Researcher: The surface this binder covers is made largely of loops, with hydrophobic side chains flanked by a histidine and acidic residues. It belongs to a Nodulation protein L family protein from Limosilactobacillus.

The target sequence is: MLNKIKVDQRLLEQNQRLLQHLNTSCLNKRQVQQLLSEIFGYQLDDSNQFLLPFYSDYGRNIKLGKNVSVSCNVMMADKAGIKIGDDVEIGSGTSLLTVDGDQQGPIIIDSGVRMGGNVIVLPNVHIGDHAVISAGSIVAHDIQAKERILQGGN

The starting minibinder, 66 residues long, is: GKERFNLPLENFPGIKKVKVEVEQKPDGRWVSKIMIPQLGISSNVHTEKRLSEKRLVEIARLVLAQ

Co-folded model of the target and the binder:
């Protein structure tokens, strides 16, 4: 039996409006930071960098450390919670999915993690500090600290 | 060793099957490579346990939606 996730419907609708504005407007760096802070529900640290477009399905369940770099076309489906530590790099086109069909649960990405492009992280995954996730990987289990998930292997 | 097979992909225009290659790593965890040749796509799925065919199809659809 899956746990039901409770979200504030007003905030969900606000998130959609804010994302439309963020992704379709000509904005300077300060304006982008302000909109992201409103999406997340807290003041985004200035050290964090987001390339656009950026997507989330709720916005308010994302917690970021410092010096986080998010490339374009990243999707954070955060209804069940996403926590990202310091000094994390997330490649373009990557999706962090806390809900996937019948599965749901938080995603925790520890400090120093580097993810390539077009990675998919599934629910209930904890990625240990300084792990490296190669582009194109789909991660459905925890990754140990400093573990390297490499391309191509087989 | 590696196991290779195809899975049908019902009700998806233009793509009728996906190619899958499954291998258990020395540490006991699994890697399932999902290949969609029509799009030049290859994705490695890292899981604790071997995936069912149903789950492989679900993940293939996730890749196609991306």
């Amino acid at each position: 039996m899956l746990n039901k996730i409770k979200v504030d419907q007003r905030l969900l609708e606000q998130n959609q409006r804010l994302l439309q504005h963020l992704n379709t407007s000509c904005l300077n760096k300060r304006q982008v930071q302000q909109l992201l802070s409103e999406i997340f529900g807290y003041q985004l640290d200035d050290s964090n960098q987001f390339l656009l477009p950026f997507y989330s399905d709720y916005g308010r369940n994302i917690k970021l450390g410092k010096n986080v770099s998010v490339s374009c076309n990243v999707m954070m489906a955060d209804k069940a919670g996403i926590k990202i530590g310091d000094d994390v790099e997330i490649g373009s086109g990557t999706s962090l999915l806390t809900v996937d069909g019948d599965q749901q649960g938080p995603i925790i990405i520890d400090s120093g993690v580097r993810m390539g492009g077009n990675v998919i992280v599934l629910p209930n995954v904890h990625i240990g500090d300084h792990a490296v996730i190669s582009a194109g990987s789909i991660v459905a289990h925890d990754i140990q600290a400093k573990e390297r998930i490499l391309q191509g292997g087989n | 060793g590696k196991e290779r097979f195809n899975l049908p992909l019902e009700n998806f225009p233009g793509i009728k099957k996906v190619k899958v290659e499954v291998e258990q790593k020395p540490d006991g965890r699994w890697v399932s490579k999902i290949m969609i040749p029509q799009l030049g796509i290859s994705s490695n799925v890292h899981t604790e346990k071997r995936l069912s065919e149903k789950r492989l199809v679900e993940i293939a659809r996730l890749v196609l939606a991306q």

How do the two meet?

Modeller: Every structure and outcome here is a computed prediction, untested by experiment. The binder's fourth strand pairs with the target backbone at Ile138 and Ala140. Its helix lays Ile59 against target Ile138 and Leu62 against target Leu97 and Ile120. Binder Arg55 and Arg29 form salt bridges with target Asp100 and Glu147, respectively. Each substitution is made on the best design so far, the incumbent, and judged against it.

Researcher: What's the binding verdict on the first round, H46Y?

Modeller: Unfavorable, with far weaker binding predicted. Binder His46, on the fourth strand, forms backbone hydrogen bonds with target Ile138 and Ala140 and rests against target His141 and Ile149. With tyrosine there, the binder cannot be placed reliably. The larger ring may be hard to accommodate in this design, but there are no contacts to confirm that.

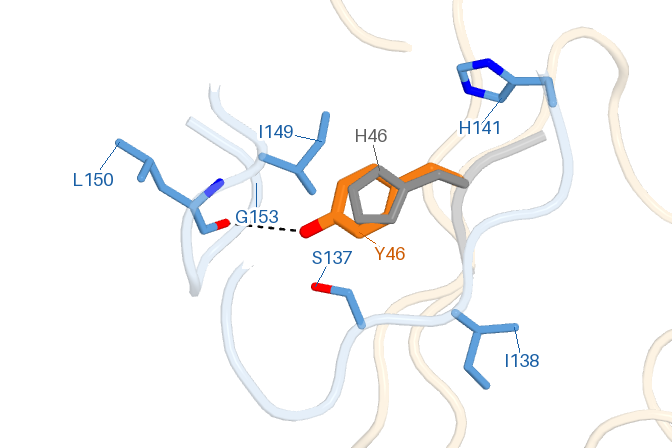
H46Y is shown with the old side chain gray, the new one orange and target residues blue, including Ile138, His141 and Ile149. Here and below, any dashes link polar atoms that lie close in one sampled model; the discussion ignores those that don't recur across predictions.

Researcher: Does L62R compromise recognition of the target?

Modeller: Yes, predicted recognition suffers badly. Leu62 on the binder's helix lies against target Leu97 and Ile120, and the arginine variant has no dependable bound arrangement. A long, charged side chain is probably a poor partner for those hydrocarbon groups.

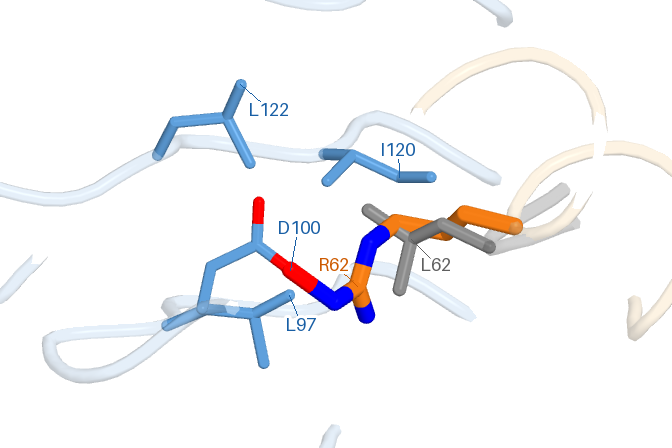
L62R is shown with target Leu97, Asp100, Ile120 and Leu122.

Researcher: If the binder carried V31E, would its binding get stronger?

Modeller: No, it is predicted to weaken instead. Val31, on the binder's third strand, makes no lasting contact with the target, and the variant's placement is uncertain, so contacts don't explain the loss. Glutamate favors strands less than valine does and might unsettle the binder's own sheet.

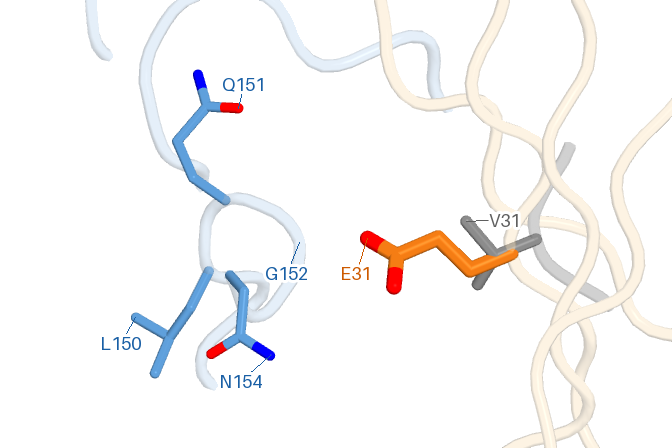
V31E is shown with target Leu150, Gln151, Gly152 and Asn154.

Researcher: How does the H46M variant fare compared with the incumbent?

Modeller: It fares worse in the prediction. Flexible methionine replaces the ring that lies against target His141 and Ile149, and no clear binding geometry emerges. One reading is that a flat ring with a polar group suits this spot, though the tyrosine result shows that such a ring is no guarantee.

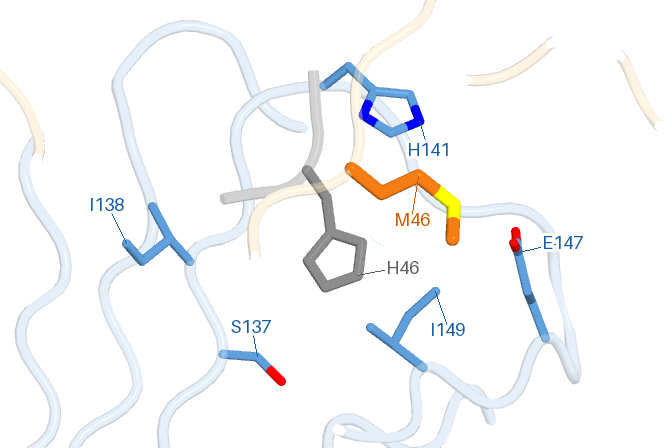
H46M is shown with target Ile138, His141, Glu147 and Ile149.

Researcher: What is the expected binding outcome of E48K?

Modeller: Probably much diminished binding. Glu48 sits in a binder loop against target His141. Lysine reverses the charge and leaves the complex poorly defined, which suggests that the histidine's surroundings prefer an acidic neighbor.

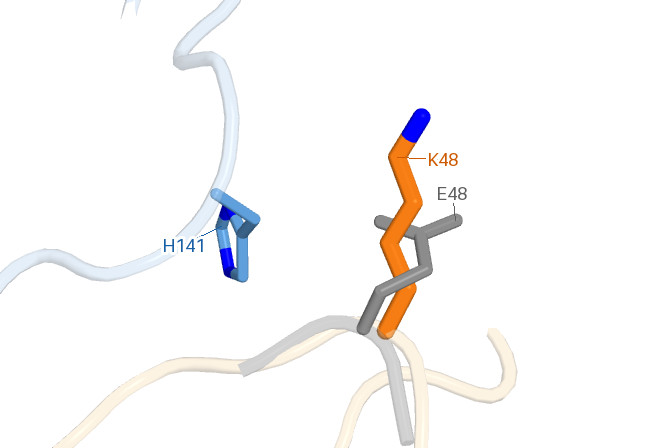
E48K is laid onto the earlier design's pose, with target His141.

Researcher: What's the verdict on V45Y?

Modeller: Unfavorable, with much weaker modelled binding. Val45, on the binder's fourth strand, touches target Ile138, whereas the tyrosine variant finds no convincing fit. A compact, branched side chain suits a strand, and a bulky ring may hold the paired backbones apart.

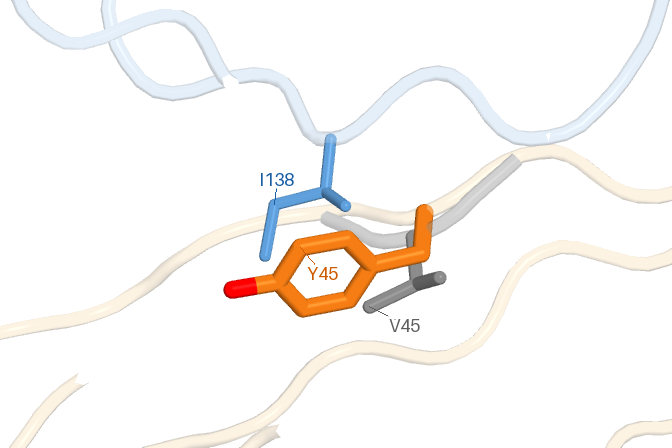
V45Y is laid onto the earlier design's pose, with target Ile138.

Researcher: Does R29N compromise recognition?

Modeller: No, predicted recognition is about the same. Arg29, on the binder's third strand, leans on target His141 and forms a salt bridge with target Glu147. Asparagine keeps only the histidine contact. Binder His46 also stops packing against target His141, and binder Gln66 loses its hydrogen bond to the backbone of target Gly93. The salt bridge seems dispensable with this polar replacement, but without a gain the starting design remains the incumbent.

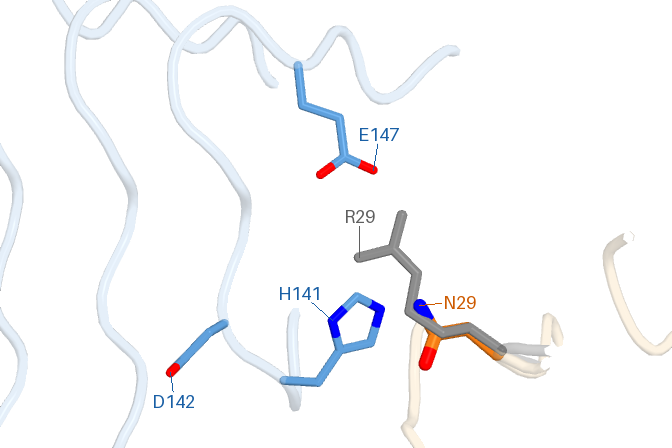
R29N is shown with target His141, Asp142 and Glu147.

Researcher: If the binder carried E48V, would it bind more strongly?

Modeller: No, predicted binding would weaken sharply. The loop glutamate beside target His141 gives way to a branched hydrocarbon, and the binder has no trustworthy position. Since both valine and lysine do badly, losing the acid may be the shared problem.

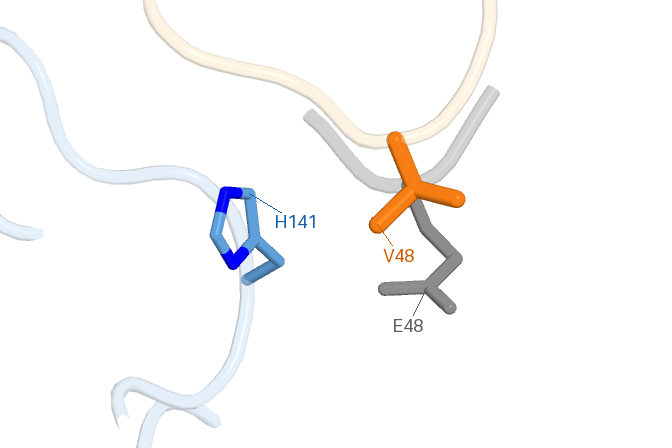
E48V is shown with target His141.

Researcher: How does E48D fare against the incumbent?

Modeller: It is predicted to fare better, and E48D is carried forward. Aspartate meets target His141 as glutamate does, while binder Gln66 loses its bond to the backbone of target Gly93. Those contacts don't account for the gain. Possibly the shorter side chain holds the same negative charge near the histidine with less freedom to move.

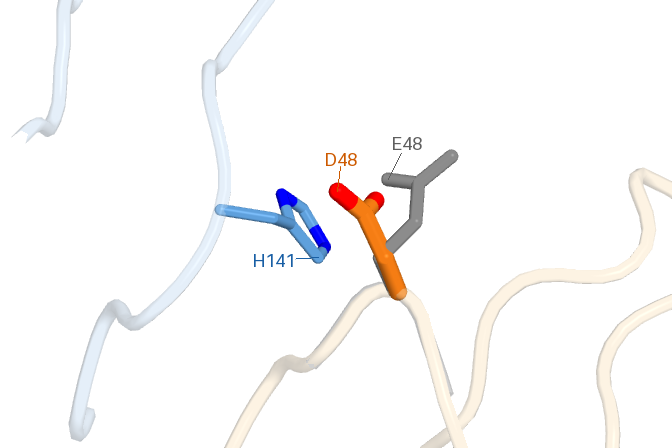
E48D is shown with target His141.

Researcher: What outcome is expected from D48T?

Modeller: Probably a large loss of binding. Binder Asp48 contacts target His141, but with threonine the bound arrangement becomes uncertain. Threonine is polar and of similar size, so being small and polar appears insufficient in this loop. The acid again looks important, and Asp48 stays.

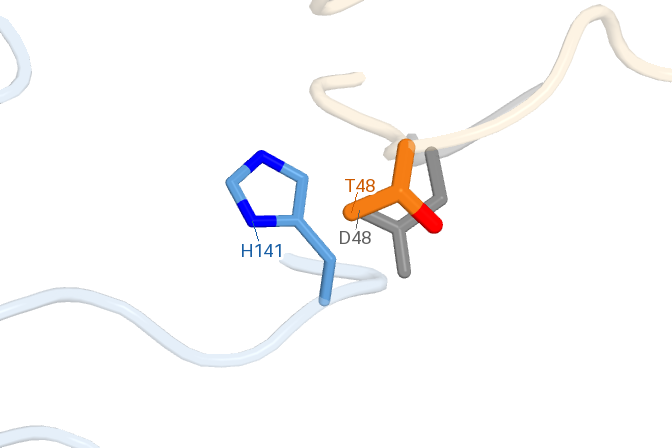
D48T is shown with target His141.

Researcher: What's the binding verdict on T47S?

Modeller: Favorable, with stronger predicted binding, so it joins E48D in the incumbent. Both threonine and serine at this fourth-strand position only graze target Ala140 and His141. Elsewhere, binder Ile59 gains a contact with target Leu122, and binder Gln66 loses a hydrogen bond to target Ser95. Removing a methyl group may let the binder settle a little differently, which would make the benefit indirect.

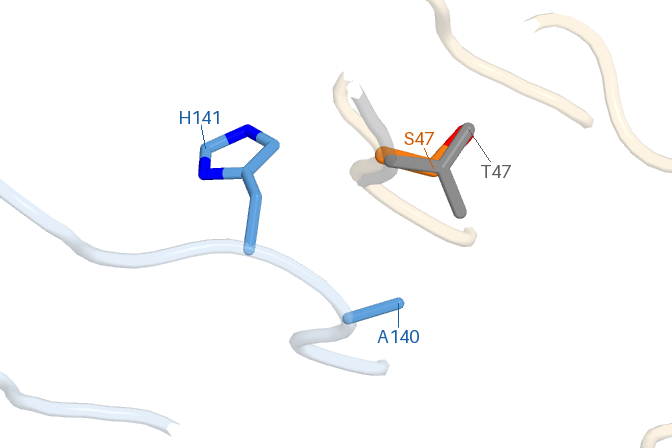
T47S is shown with target Ala140 and His141.

Researcher: Does N44M compromise recognition of the target?

Modeller: Yes, modelled recognition is compromised. Asn44, on the binder's fourth strand, pairs its backbone with target Ile138, and methionine does the same. The contacts leave the loss unexplained, although a short, neutral amide may suit the nearby target backbone better than a long hydrophobic chain.

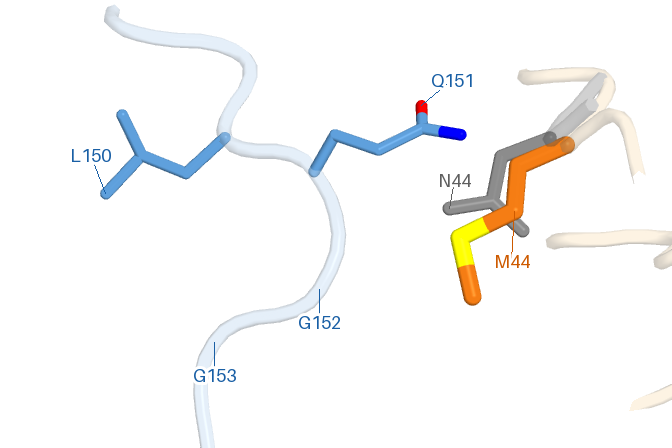
N44M is shown with target Leu150, Gln151, Gly152 and Gly153.

Researcher: Would binding get stronger if the binder carried Q66G?

Modeller: No, it is expected to weaken. In the incumbent, Gln66 at the binder's C terminus again hydrogen-bonds to the backbone of target Gly93, and it lies against target Ile120. Glycine maintains neither contact. Having no side chain and a more flexible backbone, it probably leaves this end unanchored.

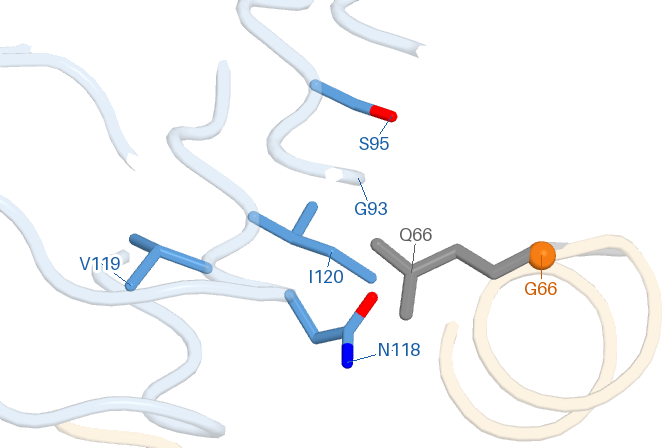
Q66G is shown with target Gly93, Ser95, Asn118 and Ile120.

Researcher: How does the S43F variant compare with the incumbent?

Modeller: It fares worse, as computed. Serine and phenylalanine at this fourth-strand position both touch target Ile138, but binder Gln66 loses contact with target Ile120. The ring finds no new partner, and its bulk may shift the binder enough to disturb packing elsewhere.

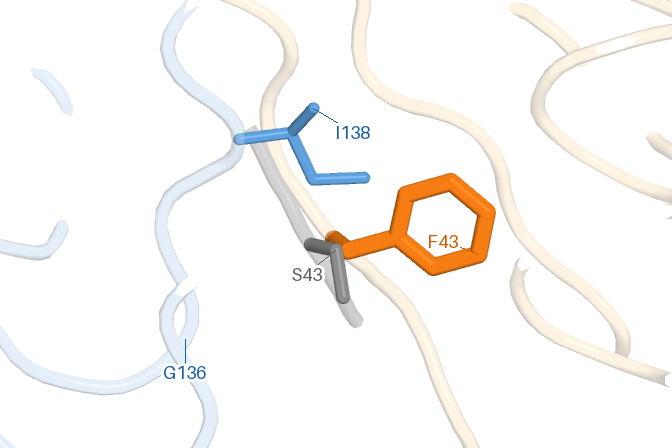
S43F is shown with target Gly136 and Ile138.

Researcher: What is the expected binding outcome of L62F?

Modeller: Probably diminished binding. In the incumbent, Leu62 on the helix meets target Leu97 and Asp100. Phenylalanine keeps Leu97 and trades Asp100 for target Ser95 and Ile120, so reaching more residues need not help. Taken with the arginine result, this suggests that the site prefers leucine's shape as well as its hydrophobicity.

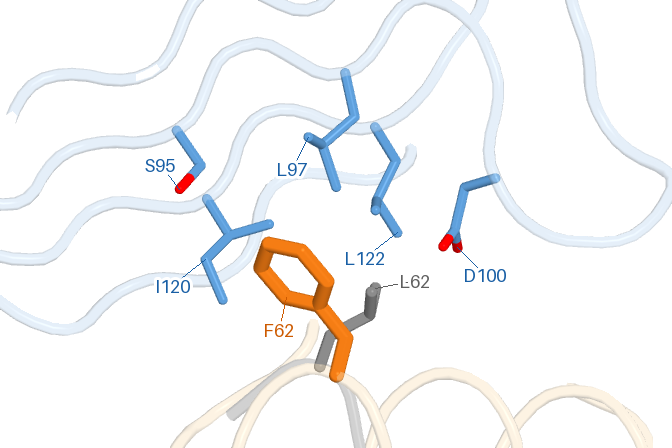
L62F is shown with target Ser95, Leu97, Asp100 and Ile120.

Researcher: And the verdict on N44E?

Modeller: Unfavorable, with weaker binding predicted. Glutamate preserves the backbone pairing with target Ile138 and adds a hydrogen bond to the backbone of target Gly152. Drawing a charged group partly out of water may cost more than that bond returns. Like methionine, glutamate is also longer than asparagine, which could matter in both rounds.

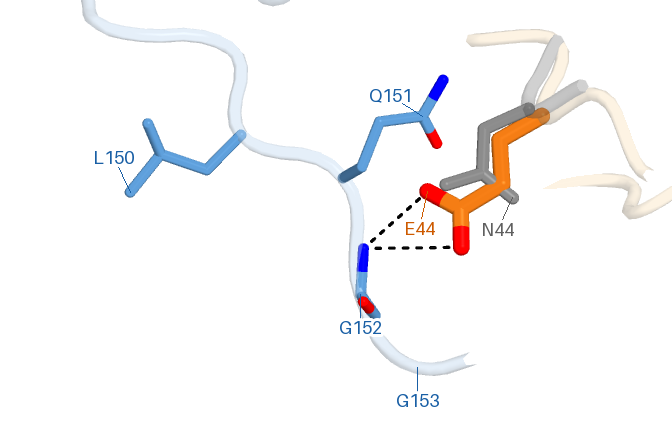
N44E is shown with target Leu150, Gln151, Gly152 and Gly153.

Researcher: Does R29V compromise recognition?

Modeller: Yes, predicted recognition declines. Valine still touches target His141, but the salt bridge to target Glu147 goes, and binder Asp27 now lies close to that like charge. Binder His46 also loses its packing and backbone bond with target His141. Asparagine gives up the salt bridge without a clear penalty in the starting design, so polarity may matter more here than positive charge, though the two backgrounds differ.

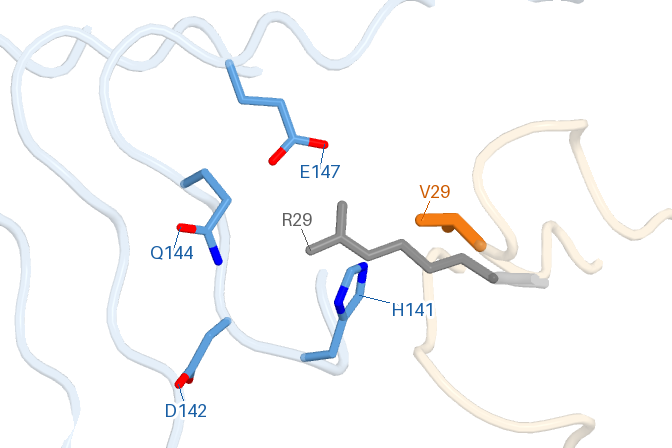
R29V is shown with target His141, Asp142, Gln144 and Glu147.

Researcher: If the present incumbent carried H46Y, would its binding get stronger?

Modeller: Yes, it is predicted to get stronger, and the substitution is kept. Tyrosine retains the histidine's backbone bonds with target Ile138, Ala140 and His141 and its packing against His141 and Ile149. It adds a hydrogen bond to the backbone of target Gln151. Backbone pairing also extends, joining binder Ser42 to target Asn154 and binder Asn44 to target Gly152. The hydroxyl plausibly helps hold the target's C-terminal stretch alongside the binder.

The same substitution does far worse in the first round, where E48D and T47S are absent. Together they may seat the strand so that tyrosine fits, but no variant separates their roles in this reversal.

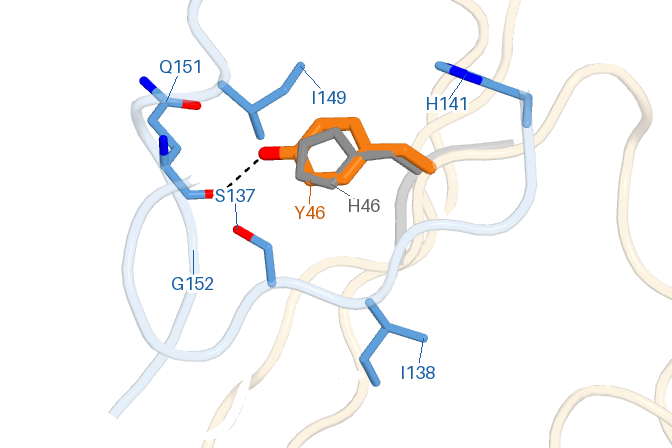
H46Y is shown with target Ile138, His141, Ile149, Gln151 and Gly152.

Researcher: Which design is best overall?

Modeller: The one carrying H46Y, T47S and E48D. It is predicted to bind far better than the starting design, and its interface is modelled with confidence.

Its sequence is: GKERFNLPLENFPGIKKVKVEVEQKPDGRWVSKIMIPQLGISSNVYSDKRLSEKRLVEIARLVLAQ

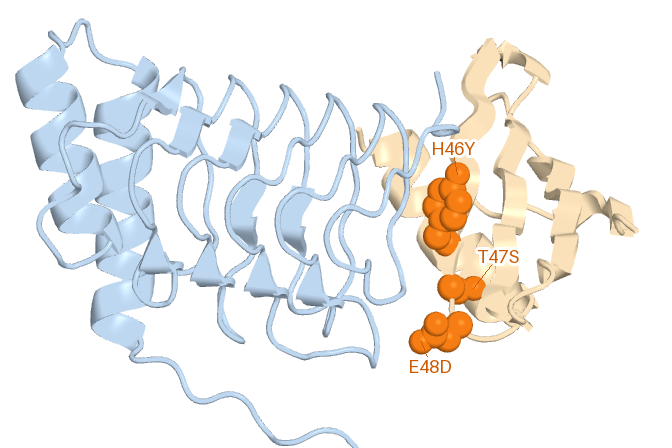
The whole final complex is shown with the target pale blue, the binder pale orange and the side chains changed by H46Y, T47S and E48D as orange spheres.

Researcher: What does this target want from a binder?

Modeller: The predictions favor a strand that pairs with the target backbone at Ile138, Ala140 and His141, and also at Gly152 and Asn154. Along that binder strand, they favor small Ser43, the neutral amide of Asn44, compact Val45 and serine at 47, followed by a short acid at 48 beside target His141. Tyrosine at binder position 46 is favored only in the design that already has Ser47 and Asp48.

On the binder's helix, aliphatic Ile59 and Leu62 cover target Leu97, Ile120, Leu122 and Ile138, while Arg55 pairs with target Asp100, although positions 55 and 59 are never varied. A polar residue seems preferred at binder position 29, near target Glu147, and position 66 does better with a glutamine that can both pack and hydrogen-bond.

The predictions argue against aromatic bulk at binder positions 43, 45 and 62, arginine at 62, longer side chains at 44 and methionine at 46. They also disfavor valine at 29, glutamate at 31, glycine at 66 and, strongly in every case tried, losing the acid at 48.